# Substitutions in a minibinder against a PadR family regulator

The target is a PadR family transcriptional regulator from Aliidiomarina.

Target sequence: MARNESEQIYKGLLDTLVLNVLLAEPNYGFGIKETLREQLGDDADVVKEATLYPLLHRLERKELVLSYRQPGDRGTPRKYYKITQSGHQYLKQQIEAWRQVSALLDRTIFKKD

Starting binder: SKKEIIMRLLMDELFSEFNDPDVKDEIGNVAGELLEAIKDEEEENEEEKEKKIKELAEKLAKLASKYNDSEEVKKFLEELLAQ

Predicted starting complex, target first:
Amino acid sequence: MARNESEQIYKGLLDTLVLNVLLAEPNYGFGIKETLREQLGDDADVVKEATLYPLLHRLERKELVLSYRQPGDRGTPRKYYKITQSGHQYLKQQIEAWRQVSALLDRTIFKKD
Amino acid sequence: SKKEIIMRLLMDELFSEFNDPDVKDEIGNVAGELLEAIKDEEEENEEEKEKKIKELAEKLAKLASKYNDSEEVKKFLEELLAQ
Repeated sequence: MARNESEQIYKGLLDTLVLNVLLAEPNYGFGIKETLREQLGDDADVVKEATLYPLLHRLERKELVLSYRQPGDRGTPRKYYKITQSGHQYLKQQIEAWRQVSALLDRTIFKKD
Repeated sequence: SKKEIIMRLLMDELFSEFNDPDVKDEIGNVAGELLEAIKDEEEENEEEKEKKIKELAEKLAKLASKYNDSEEVKKFLEELLAQ
């Protein structure tokens, strides 16, 4: 269950946030989570493994990312993800949509400061 | 669904039990695949869907027992497989 209102908002953004992380470099599930935690700061707990790992599998099924295996620090296989060309195009579309939402908020809700 | 709820509780418990990033990632990939298989509403072959769920649940059970034996994890896995 969501424990606060911000978790619902971040669920609506999560695929965009994940693809943005992978645009910078390929990464594996734990590494993606840690990168998002750094970006989200005090709100990092809203990104849960139970949401992230199924999302990664779904993004791969939709061919927005691809995966490959590479040994980890102790030789345990890691499943790395890399954004595809289709994933990059989807990400561009999502960023533009969120920019339009942000502009709307700026001229309405945030205008009051 | 009942299986979805059990699976989400199981994942919360699994990720609280382990601190090693590589162990978390190995378990997370299998658990994520299992949760997506449980949620798959478009699979028309119910026998094949159930077989895939059982195979993934058994794989997850082996991984969990390989790294640590938790009473809560065992309980959730038993509940999941009984469904």

All structures and binding outcomes here are computed predictions, not measurements.

## N29→I

Binder N29, in helix 2, packs against target Y53 and K79 and hydrogen-bonds to Y81. The predicted effect of isoleucine on binding is favorable, and this mutant becomes the template. I29 gives up the hydrogen bond but keeps both packing partners. The tyrosine ring and the lysine's aliphatic stem probably suit a branched hydrocarbon better than an amide.

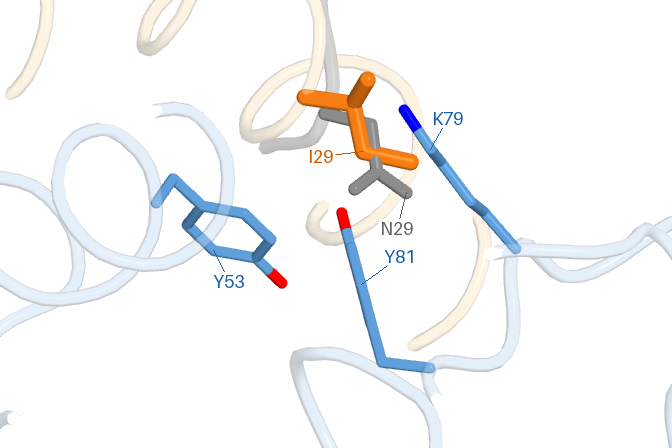
N29→I beside target Y53, K79 and Y81, with the old side chain gray, the new one orange and target residues blue. The close-ups each come from a single predicted structure, whose polar contacts are dashed; the description keeps to bonds found in a majority of the models.

## F15→Y and D25→E

Binder F15, in helix 1, rests on target E49 and Y53. D25, in helix 2, packs on target Y28 and Y53 and hydrogen-bonds to Y53 and the backbone of G29 and F30. Modelled engagement is reduced relative to the template. E25 keeps those bonds, but Y15 loses Y53 and binder P21 leaves target F30. The longer acid may displace the helix, though either substitution could be responsible.

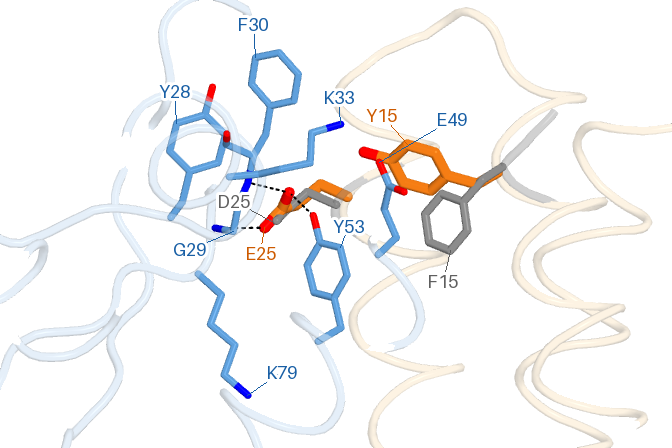
D25→E and F15→Y with target Y28, G29, F30, E49 and Y53.

## E36→D

Binder E36, in helix 2, lies against target P54, H57 and R58 and forms salt bridges with R58 and R61. The aspartate mutant is predicted to bind about as strongly as the template, which stays unchanged. D36 trades the packing for a hydrogen bond to H57 and keeps both salt bridges, suggesting that charge matters more here than reach.

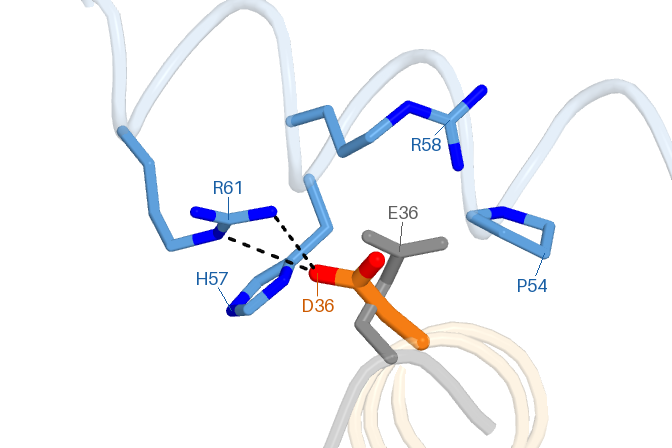
E36→D with target P54, H57, R58 and R61.

## R8→E and F15→Q

In binder helix 1, R8 has no steady partner, while F15 contacts target E49 and Y53. Together the substitutions are expected to raise affinity, and both enter the template. E8 grazes target A50, and Q15 retains only E49. Binder M11 gains E49, binder K24 and D25 settle on target F30, and binder E33 leaves H57. The benefit may come from this resettling, but neither substitution can be credited alone.

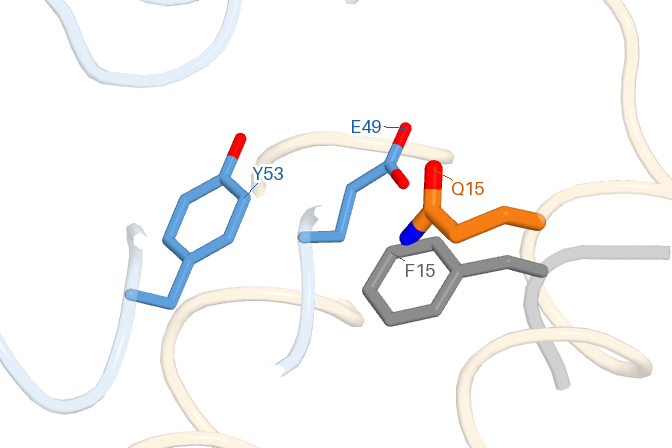
F15→Q with target E49 and Y53.

## Q15→K and I29→L

Binder Q15 packs on target E49, and I29 on Y53 and K79. The computed verdict on this pair is unfavorable. K15 only brushes E49, with no salt bridge despite the opposite charges, and L29 keeps the same partners as isoleucine. Weaker contact at 15 or a poorer fit of leucine could each account for the loss.

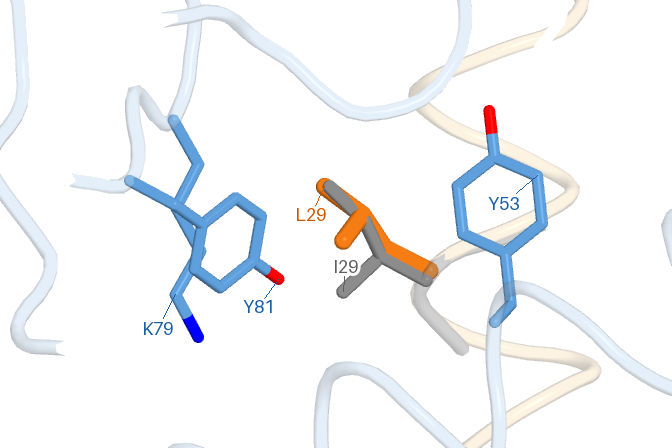
I29→L with target Y53, K79 and Y81.

## Q15→K and E26→K

Here the lysine replacing binder Q15, next to target E49, comes with another replacing E26, which skims target T76. Predicted engagement falls far below the template's. K15 packs on E49, K26 lightly touches T76 and P77, and binder D25 loses target F30. Added positive charge may be unwelcome near a target surface carrying R78 and K79.

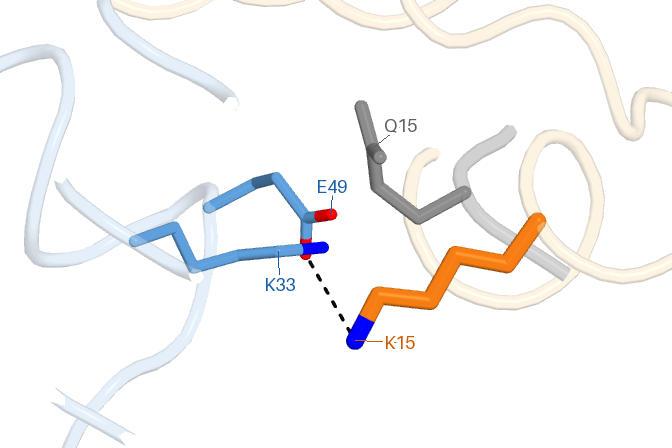
Q15→K with target K33 and E49.

## D25→M and I29→E

Binder D25 holds its hydrogen bonds amid target Y28, F30 and Y53, and I29 covers Y53 and K79. This mutant is predicted to bind much less strongly, and the model cannot place it with confidence. There are no reliable contacts to read, but methionine cannot reproduce the aspartate's bonds, and glutamate puts a charge where hydrocarbon was favored.

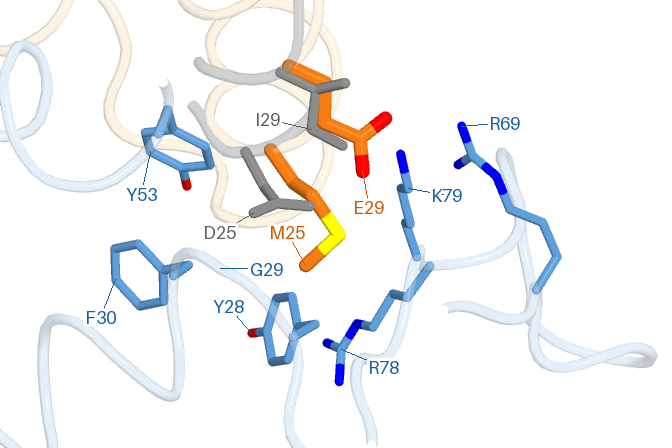
D25→M and I29→E laid onto the template's pose, with target Y28, G29, F30, Y53 and K79.

## D25→N and K39→A

Binder D25 bonds to the target backbone at G29 and F30, while K39 sits near the like charge of target R58. The pair is expected to lower affinity sharply. N25 keeps the hydrogen bonds but loses packing on F30, and A39 makes no steady contact. Removing a repulsion should help, so I suspect the lost charge at 25: a neutral amide generally accepts weaker hydrogen bonds than a carboxylate.

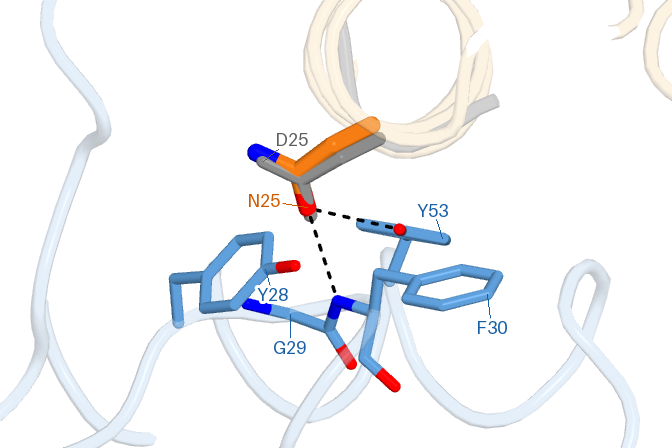
D25→N with target Y28, G29, F30 and Y53.

## P21→N

Binder P21, at the start of helix 2, packs on target F30. Asparagine is judged unfavorable for predicted binding. N21 still touches F30, but binder K24 and D25 lose that ring, and binder L35 loses target A50. Proline's rigidity may set the helix so that several residues meet the target together.

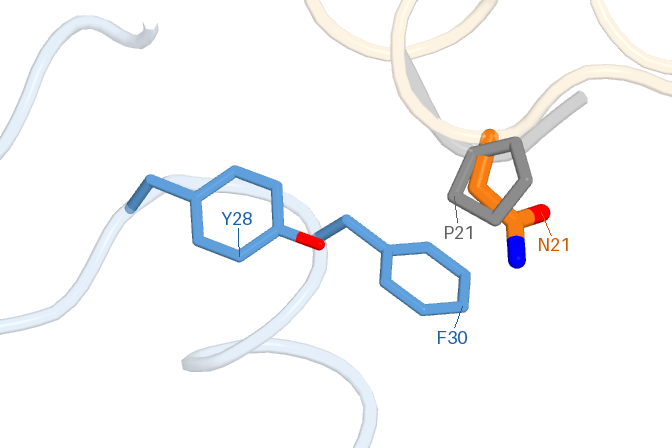
P21→N with target Y28 and F30.

## L35→A and E36→Q

Binder L35 covers target A50 and P54, and E36 packs on P54, H57 and R58 while pairing with R58's charge. Computed engagement is lower than the template's. A35 reaches only P54, and Q36 retains H57 but has a hydrogen bond to R58 in place of the salt bridge. Both the smaller hydrophobic surface and the missing charge plausibly contribute.

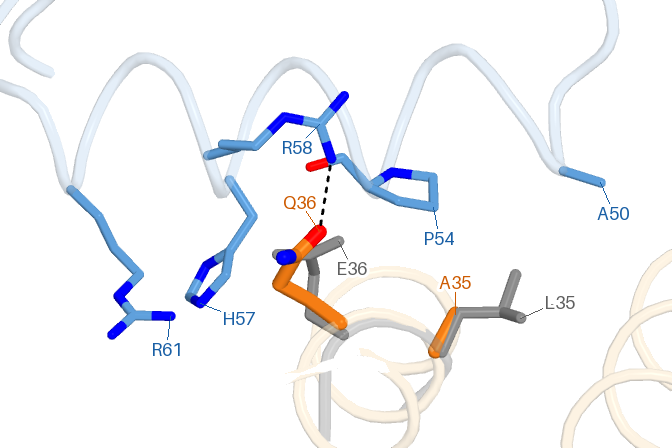
E36→Q and L35→A with target A50, P54, H57, R58 and R61.

## D25→Q

Only binder D25 changes here, with its bonds to target G29, F30 and Y53. The glutamine mutant is predicted to bind far less strongly. Q25 loses all those bonds and turns to the backbone of target K79 instead. This isolates position 25 as important, and suggests that a longer, neutral side chain cannot serve the same site.

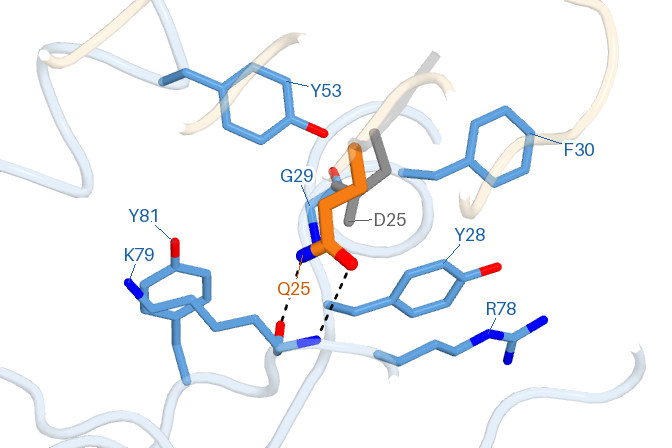
D25→Q with target Y28, G29, F30, Y53 and K79.

## K24→Y and D25→F

Binder K24 and D25 both lean on target F30, with D25 also supplying its hydrogen bonds. Two aromatics here are expected to cost a great deal of affinity, and no trustworthy pose emerges. Although the target is rich in rings at this spot, phenylalanine probably crowds the site and leaves its backbone donors unpaired.

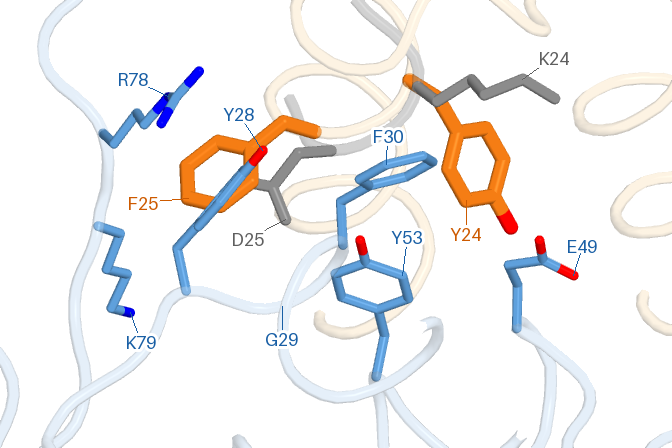
D25→F and K24→Y laid onto the template's pose, with target Y28, G29, F30 and Y53.

## E36→R

Binder E36 packs along target P54, H57 and R58 and forms a salt bridge with R58. The prediction for arginine is strongly unfavorable. R36 loses all of this and sits close to target R61. Replacing attraction with repulsion is the likely cause, consistent with the earlier tolerance of aspartate.

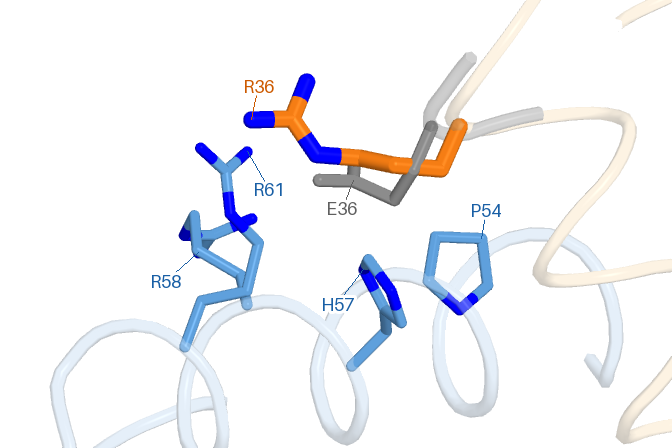
E36→R with target P54, H57, R58 and R61.

## D25→N and L35→I

Binder D25 bonds to target G29, F30 and Y53, and L35 rests on A50 and P54. Modelled engagement drops relative to the template. I35 keeps both partners, while N25 again preserves the hydrogen bonds and loses F30 packing, as does binder K24. Both D25→N mutants fare worse, which points toward position 25, though neither tests it alone.

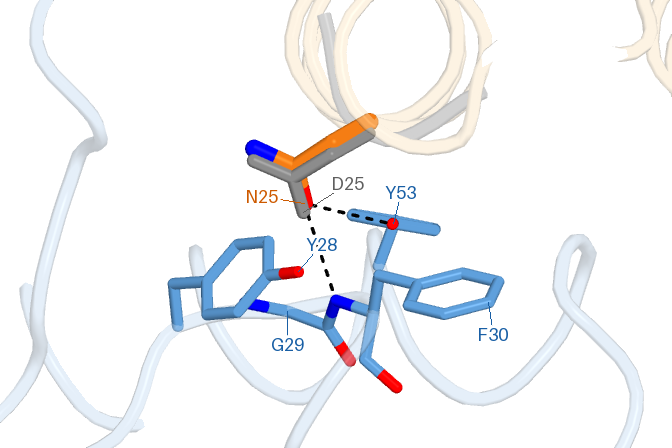
D25→N with target Y28, G29, F30 and Y53.

## M11→F and D25→E

Binder M11, in helix 1, packs on target E49 and A50, while D25 occupies the site by G29 and F30. This mutant is predicted to bind less strongly than the template. F11 finds no steady contact. E25 keeps the hydrogen bonds, but it and binder P21 and K24 all lose packing on F30. P21 also came away in the other D25→E mutant, so the extra methylene may hold the helix off the ring.

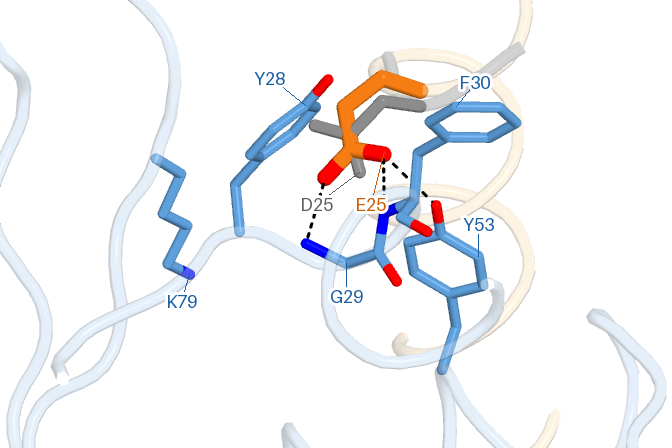
D25→E with target Y28, G29, F30, Y53 and K79.

## D25→Y and E26→L

Binder D25 is hydrogen-bonded to the target, whereas E26 has only a glancing contact with target T76. These substitutions are expected to lower affinity greatly, and the binder's placement becomes uncertain. As with methionine and phenylalanine, a bulky residue at 25 probably cannot stand in for a compact acid, though leucine's share is unknown.

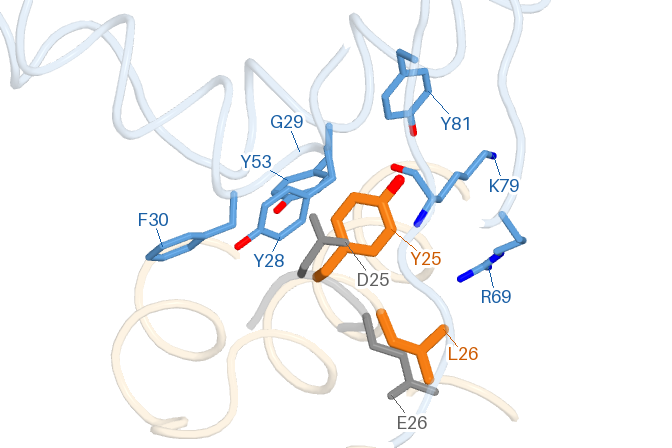
D25→Y and E26→L laid onto the template's pose, with target Y28, G29, F30 and Y53.

## L9→K and E36→D

Binder L9, in helix 1, has no steady target contact, and E36 packs on target P54, H57 and R58, with a salt bridge to R58. The predicted effect on binding is favorable, and both substitutions are kept. K9 also stays clear of the target. D36 packs on P54 and bridges both R58 and R61, binder E33 regains H57, and binder K39 no longer sits near R58. Better charge pairing may help, but E36→D alone was neutral on an earlier template, so the gain cannot be assigned to it.

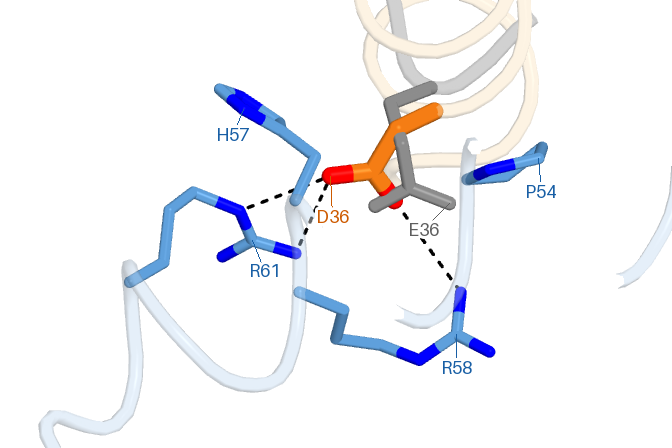
E36→D with target P54, H57, R58 and R61.

## What this target wants from a binder

The best design is this last mutant, carrying R8→E, L9→K, F15→Q, N29→I and E36→D. It has a confidently modelled interface and is predicted to bind far better than the start.

Final binder: SKKEIIMEKLMDELQSEFNDPDVKDEIGIVAGELLDAIKDEEEENEEEKEKKIKELAEKLAKLASKYNDSEEVKKFLEELLAQ

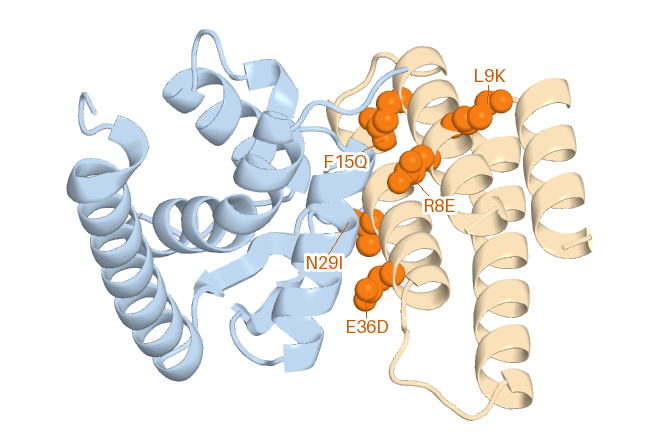
The final complex, target pale blue and binder pale orange, with side chains that differ from the start as orange spheres.

The predictions favor an interface carried mainly by binder helix 2, with an acid at each of two sites. Position 25 wants aspartate, bonded to target Y53 and the backbone of G29 and F30; every mutant that replaces it fares worse. Position 36 takes aspartate or glutamate, facing target R58 and R61.

Around these, the favored packing is P21 and K24 on target F30, I29 on Y53 and K79, and L35 on A50 and P54. From helix 1, M11 and Q15 meet target E49, with M11 also covering A50. The evidence for 11, 15, 24 and 35 is softer, since they change only in pairs.

The predictions argue against bulk or loss of charge at 25, positive charge at 36, and giving up the proline at 21. More tentatively, they also disfavor lysine at 15 or 26.